The target is RelE from Bacteroidota, the mRNA-degrading toxin of the RelBE toxin-antitoxin system. The site on it spans helices, strands and nearby loops, and the binder is a nanobody.

Target sequence: MSFEIFTIPPFDKQLKALSKMYSSIKRDYDELLTELETDPLIGVAIGNQCRKLRMKISSKNKGKSGGGRVIAYVAISKNSVYLLAIYDKSEKETVSEKEISALLKFIED

Starting nanobody: EVQLVESGGGVVQPGGSLRLSCVASRIIFGLTRLAWYRQTPGNQRDWLATITSRGTTNYADSVKGRFTVSRDNAKNTVYLQMNSLRPEDTALYYCRDKVSGYWGQGTLVTVSS

Backbone model:
């Protein structure tokens, strides 16, 4: 059984910005999508059916900390994952519960 | 920059068939995940089907069994075969590259008796 992966407009904007900063983003993101299709429950649960996922940024230099982070909402009953946010960990520490609540308003079935 | 061009839309009678094409350029097609959406006036775009670079497909319940997505990597093209069309399938149909987030311009499908 495979899960379908959706995005919301704020995520799309963040992904586009990140891909302009790092040449590897499309490849790294495609790899993450492949993992999610196989196992939508990767990463760490952070409440509201949301999970925080790690994504490598392969073109990032060794002198920079960490890779990317992705916030996902997992609707198991609908075999669906919604990607809410994506960011460089060195630029953003995390996403607040208030921010997550706002992002969840973009989801419709 | 990514370019996606849909074609194959038109007018068809209920019960009929159409095949839509989405030709992609300026994209590493082997890394693409292409999806079909449709939109009626005043509504959000509804997801219909996805095909991954490796050929794995997934479908919305509303079109399972009637619509088939396929790809021809040599032509950088993804197809949507639509069978048993109904008036409620009337919409503007879009393809999207899920990795880059880019959309095509859309092709209109009208199902009318």
């Amino acid at each position: 059984m495979s899960f379908e992966i959706f995005t919301i407009p704020p995520f799309d904007k963040q992904l586009k910005a990140l891909s302009k900063m790092y040449s590897s983003i499309k490849r790294d993101y495609d790899e993450l999508l492949t993992e999610l299709e196989t196992d939508p429950l990767i990463g760490v649960a952070i409440g509201n059916q949301c999970r925080k996922l790690r994504m490598k940024i392969s073109s990032k230099n060794k002198g920079k900390s960490g890779g990317g982070r992705v916030i996902a909402y997992v609707a198991i009953s609908k075999n669906s994952v919604y990607l809410l946010a994506i960011y460089d960990k060195s630029e953003k520490e995390t996403v607040s519960e208030k921010e997550i609540s706002a992002l969840l308003k973009f989801i419709e079935d | 920059e990514v370019q996606l061009v849909e074609s194959g839309g038109g007018v068809v009678q209920p019960g009929g068939s159409l095949r839509l094409s989405c030709v992609a350029s300026r994209i590493i097609f082997g890394l693409t995940r292409l999806a079909w959406y449709r939109q009626t006036p005043g509504n959000q775009r509804d997801w219909l089907a996805t095909i991954t670079s490796r050929g794995t497909t997934n479908y919305a319940d509303s079109v399972k069994g009637r619509f088939t997505v396929s790809r021809d990597n040599a032509k950088n093209t993804v197809y949507l075969q639509m069978n048993s069309l109904r008036p409620e399938d009337t919409a503007l149909y879009y393809c999207r590259d899920k990795v880059s987030g880019y959309w095509g311009q859309g092709t209109l499908v009208t199902v009318s008796s």

Every structure and every effect on binding described here comes from computation, not from experiment. Residues are numbered sequentially along each chain, not by an antibody scheme. Each step makes replacements in the baseline, the best nanobody so far, and is judged against it.

Problem 1: Binder R33, in CDR1, forms salt bridges with target D30 and E37, hydrogen-bonds to T34 and the D30 backbone, and rests against L33. What does R33K do?

Solution: It is predicted to be very harmful, and the nanobody can no longer be placed reliably on the target. Lysine keeps the charge, so what matters is probably arginine's broad guanidinium group, which can bond in several directions at once.

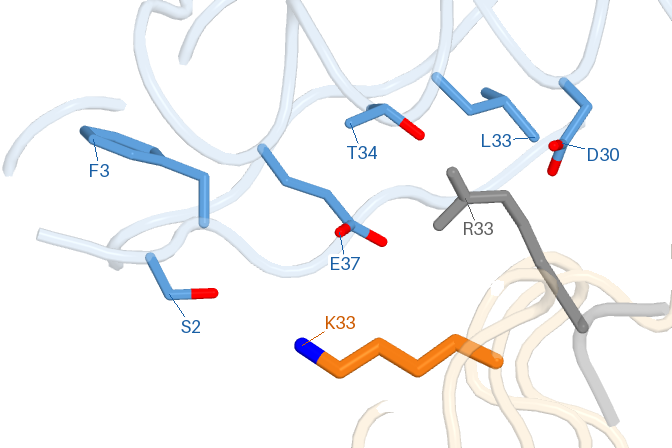
R33K with target D30, L33, T34 and E37, showing the old side chain in gray, the new one in orange and target residues in blue. These views use one predicted model apiece and draw its polar contacts as dashes; the text follows the consensus of the predictions, so the two can differ.

Problem 2: Binder T50 in CDR2 contacts and hydrogen-bonds to target E4, while R96 in CDR3 pairs with target D12. What if T50I and R96Y accompany R33Q?

Solution: The combination is predicted to be very harmful, leaving no dependable binding geometry. It removes positive charges and a hydroxyl that face acidic residues, though the blame cannot be divided.

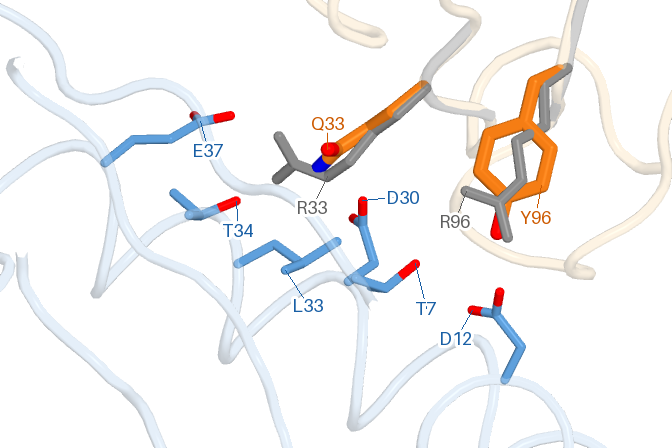
R33Q and R96Y, laid onto the earlier pose, with target T7, D12, D30 and E37.

Problem 3: In CDR2, T52 grazes target E37 and N58 hydrogen-bonds to target E4. In CDR3, V99 lies against target K26. How do T52N, N58I and V99I fare?

Solution: Together they are predicted to be helpful, and all enter the baseline. N52 hydrogen-bonds to E37, I58 trades the E4 bond for contact with target S2, and I99 reaches target Y29 and D30 as well as K26. The longer side chains at 52 and 99 plausibly close small gaps, but this step isolates neither.

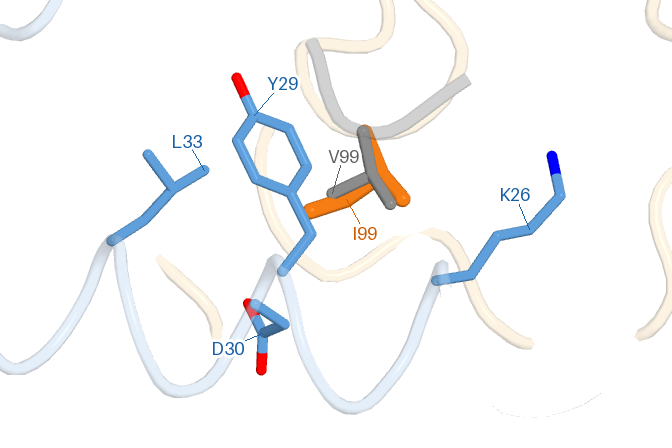
V99I with target K26, Y29, D30 and L33.

Problem 4: Binder S53, in CDR2, only brushes target D30 and T34, and I99 sits against K26, Y29 and D30. What comes of S53G and I99L together with R33K?

Solution: This step is predicted to be severely harmful, and no trustworthy complex emerges. R33K does similar damage alone, so little can be learned about the other replacements.

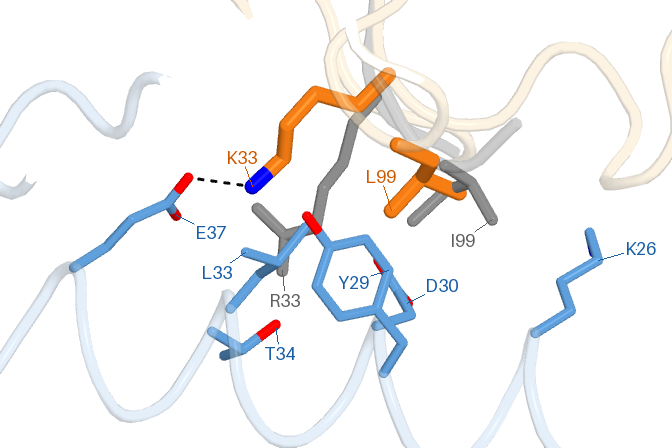
I99L and R33K with target K26, Y29, D30 and E37.

Problem 5: Binder K98, in CDR3, forms a salt bridge with target E4 and hydrogen-bonds to the I5 backbone. T32 in CDR1 skims target D30, and N52 bonds to E37. What is the effect of T32S, N52S and K98T?

Solution: The set is predicted to be very harmful, with the nanobody's placement uncertain. Threonine has neither lysine's charge nor its reach toward the target strand, and serine at 52 may fall short of E37.

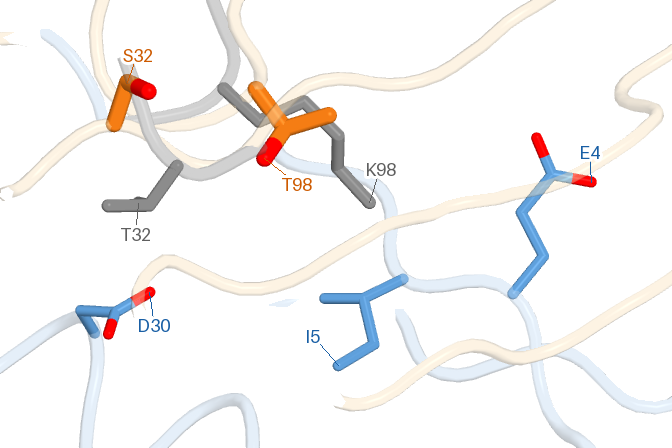
K98T and T32S with target E4, I5 and D30.

Problem 6: The same binder positions, facing target D30, E37 and the E4 strand, now receive T32S, N52T and K98L. What follows?

Solution: These too are predicted to be very harmful, and they yield no reliable structure. Leucine's hydrocarbon side chain can supply neither a salt bridge nor a hydrogen bond, which likely contributes.

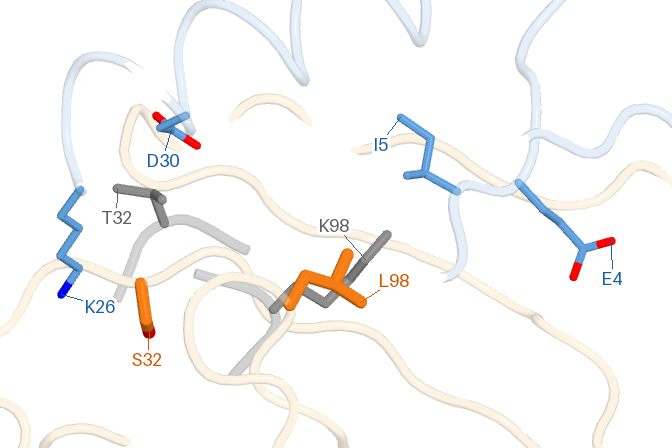
K98L and T32S with target E4, I5, K26 and D30.

Problem 7: Binder S53 lies near target D30 and T34, K98 holds E4 and I5, and I99 covers K26, Y29 and D30. How does the design respond to S53T, K98Q and I99V?

Solution: The trio is predicted to be highly harmful, and the binding geometry becomes unclear. Glutamine can donate hydrogen bonds but lacks a charge to pair with E4. The smaller valine may add to the loss.

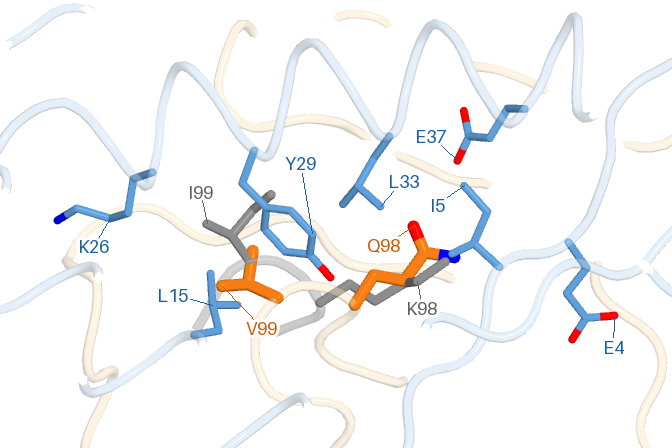
I99V and K98Q with target E4, I5, K26 and Y29.

Problem 8: What happens when K98W alone replaces the binder lysine that engages target E4 and I5?

Solution: Tryptophan is predicted to be very harmful here, leaving no credible bound arrangement. This isolates position 98 and suggests that a bulky neutral ring cannot stand in for a slender, positively charged chain.

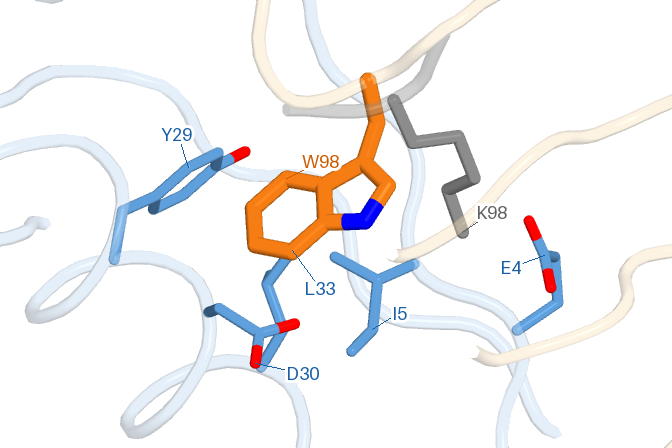
K98W, laid onto the earlier pose, with target E4, I5, Y29, D30 and L33.

Problem 9: Binder R33 spans target D30, L33, T34 and E37 along a helix. What does R33Y do there?

Solution: It is predicted to be very harmful, and the complex cannot be modelled with confidence. Tyrosine offers size and a hydroxyl, but presumably cannot bridge the acidic side chains as arginine does.

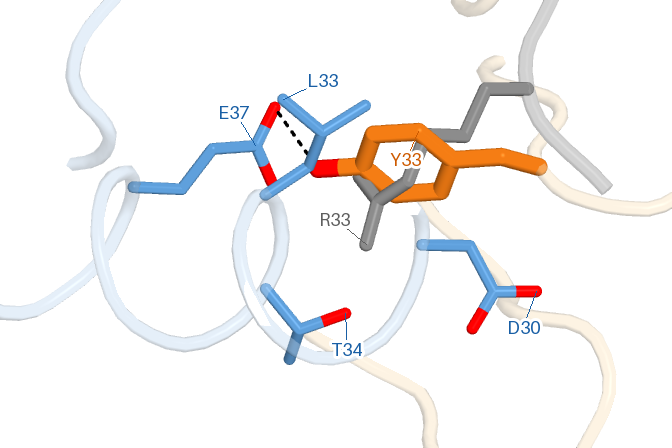
R33Y with target D30, L33, T34 and E37.

Problem 10: Binder I58 touches target S2, K98 bonds to E4 and I5, and I99 meets K26, Y29 and D30. What about I58N, K98L and I99V?

Solution: Jointly they are predicted to be severely harmful, with no settled placement. Positions 58 and 99 return to their starting residues, which makes the lost lysine a natural suspect, although the reversions may also cost something.

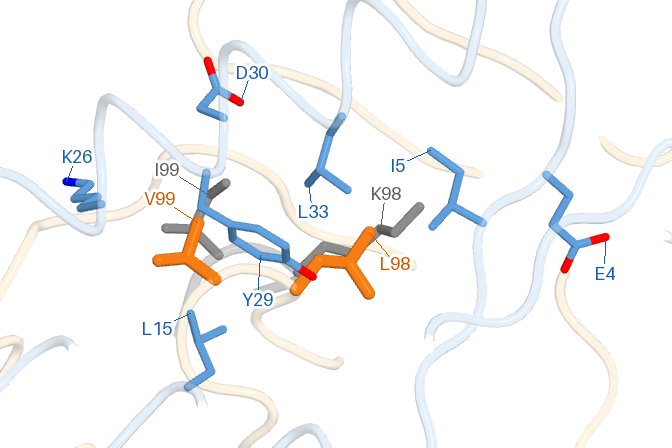
I99V and K98L with target E4, I5, K26, Y29 and D30.

Problem 11: Binder R33 pairs with target D30 and E37, T50 bonds to E4, and I58 contacts S2. Where do R33K, T50I and I58E lead?

Solution: The result is predicted to be very harmful and gives no dependable structure. R33K could account for this alone, and a glutamate at 58 might also be repelled by target E4.

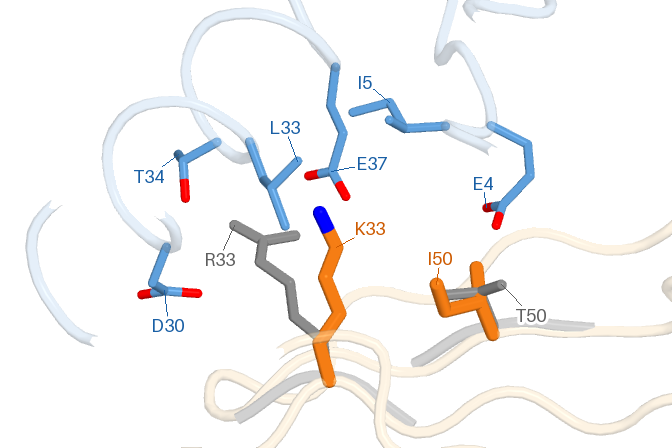
R33K and T50I, laid onto the earlier pose, with target E4, D30, T34 and E37.

Problem 12: Binder T32 makes slight contact with target D30, and K98 reaches E4 and I5. How do T32S and K98Q perform?

Solution: The pair is predicted to be very harmful, again without a reliable binding geometry. Since T32 contributes little contact, losing the charge at 98 is the likelier cause.

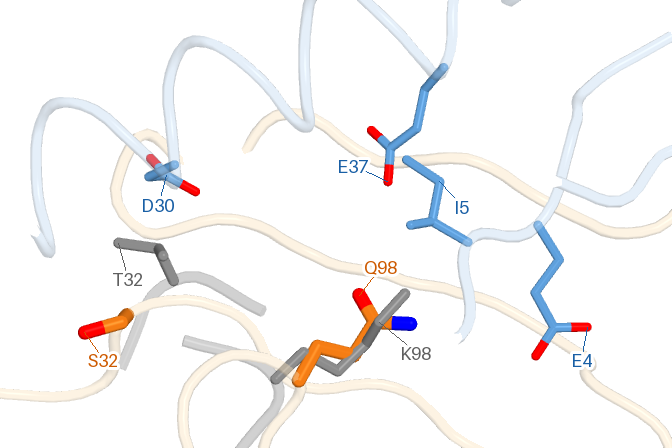
K98Q and T32S with target E4, I5, D30 and E37.

Problem 13: Binder I99 lies against target K26, Y29 and D30. What does I99V do by itself?

Solution: Small as it is, the replacement is predicted to be very harmful. V99 keeps only a glancing contact with Y29, so in this baseline isoleucine's extra carbon appears necessary for a snug fit against the helix.

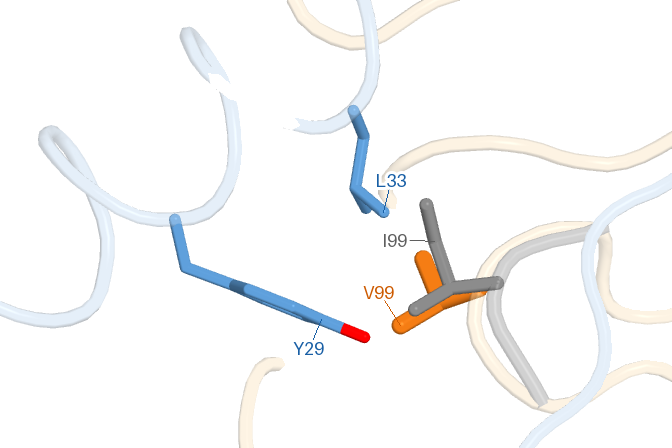
I99V, with the old binder laid onto the new pose, beside target Y29 and L33.

Problem 14: Binder G30, in CDR1, has no consistent contact with the target. What is the effect of G30S?

Solution: It is predicted to be helpful and joins the baseline. S30 makes no lasting contact either, so the contacts do not explain the gain. Serine may restrict the loop's flexibility.

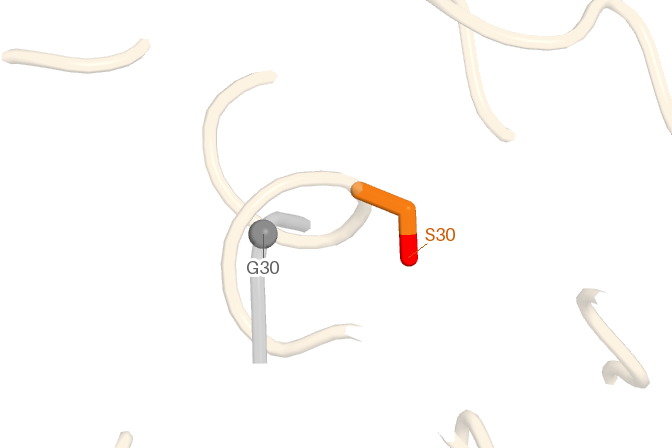
G30S, with no target residue close enough to be drawn.

Problem 15: Binder N52 rests against target E37 and hydrogen-bonds to it. How does N52S fare alone?

Solution: Serine is predicted to be very harmful. It leaves E37 and merely grazes target D30 and T34 as the nanobody shifts. Binder Y37 gains a hydrogen bond to target E4, and binder S53 bonds to D30 through both side chain and backbone. However, binder W47 loses target F6, T50 loses its bond to E4, and R96 loses its salt bridge with D12. Asparagine thus seems to help hold the whole interface in register.

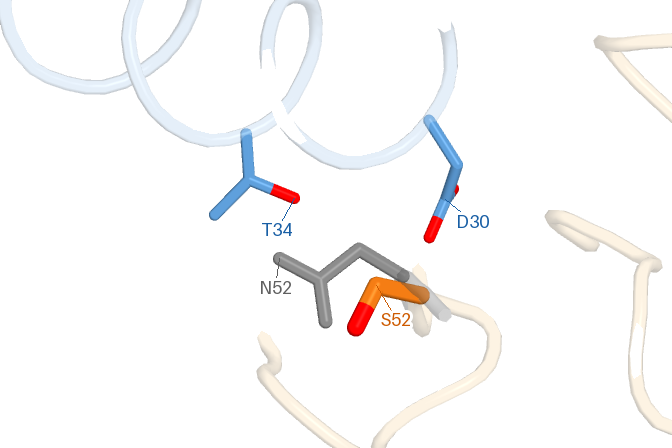
N52S, with the old binder laid onto the new pose, beside target D30 and T34.

Problem 16: Binder I58 contacts target S2, I99 contacts K26, Y29 and D30, and S100 in CDR3 has no regular partner. What do I58N, I99V and S100G bring?

Solution: As a group they are predicted to be highly harmful. N58 regains its hydrogen bond to target E4, V99 touches K26 and D30 but not Y29, and G100 brushes K26. Given step 13, the valine probably explains much of the loss.

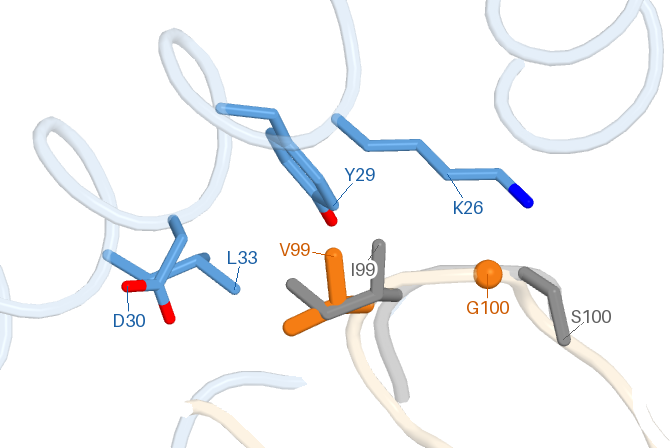
I99V and S100G with target K26, Y29, D30 and L33.

Problem 17: Binder N52 meets target E37 through close contact and a hydrogen bond. What does N52K do?

Solution: It is predicted to be very harmful, even though K52 forms a salt bridge with E37. The contacts do not explain this. Perhaps a long, flexible cation is costly beside binder R33, which already pairs with that glutamate.

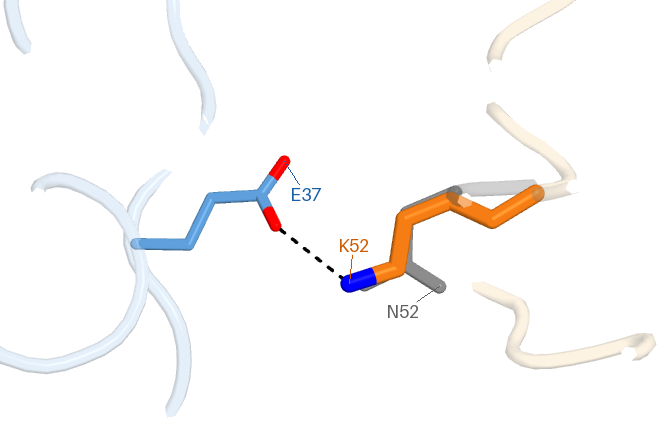
N52K with target E37.

Problem 18: Binder F29, in CDR1, has no persistent target contact, and S53 only skims target D30 and T34. What results from F29G and S53K?

Solution: The pair is predicted to be helpful, and both are kept. K53 lies against D30 and forms a salt bridge with it, G29 has no stable partner, and binder I99 loses its contact with target Y29. The new charge pair is the likeliest benefit, but F29G is not tested separately.

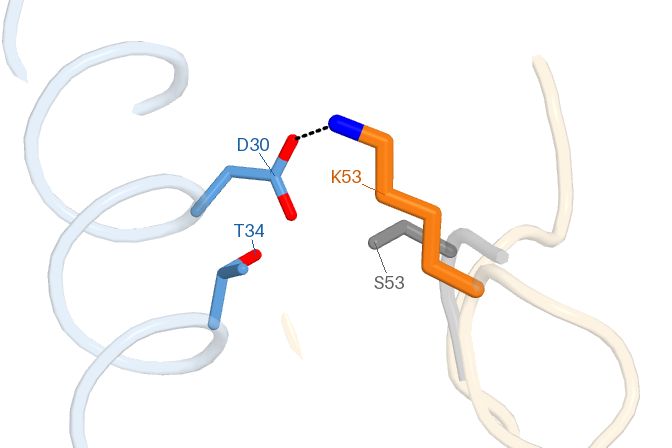
S53K with target D30 and T34.

The best design overall carries F29G, G30S, T52N, S53K, N58I and V99I. Its interface is modelled with confidence, and its predicted binding is far better than that of the start.

Final nanobody: EVQLVESGGGVVQPGGSLRLSCVASRIIGSLTRLAWYRQTPGNQRDWLATINKRGTTIYADSVKGRFTVSRDNAKNTVYLQMNSLRPEDTALYYCRDKISGYWGQGTLVTVSS

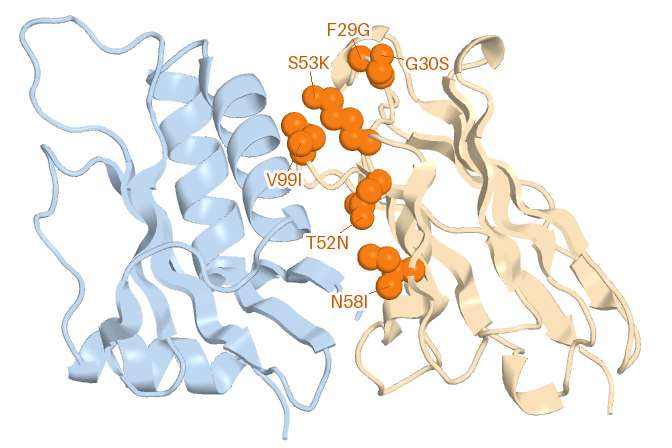
The whole final complex, with the target in pale blue, the binder in pale orange and side chains that differ from the start as orange spheres.

The predictions favor a binder that meets this target's acidic residues with precisely placed positive charges. Arginine at binder position 33 spans target D30 and E37, and lysine at 98 engages target E4 and the I5 backbone. Binder K53 adds a salt bridge to D30, while R96 reaches target D12 and T7, although neither is tested alone.

Around these charges, the predictions favor isoleucine at 99 against target K26 and D30, and a medium-sized neutral amide, asparagine, at 52 beside E37. Binder W47, T50 and I58 complete the surface over target F6, E4 and S2, and serine is preferred to glycine at binder position 30. The changes to avoid are replacing R33, even with lysine, removing the charge at 98, shortening I99 to valine, and putting serine or lysine at 52.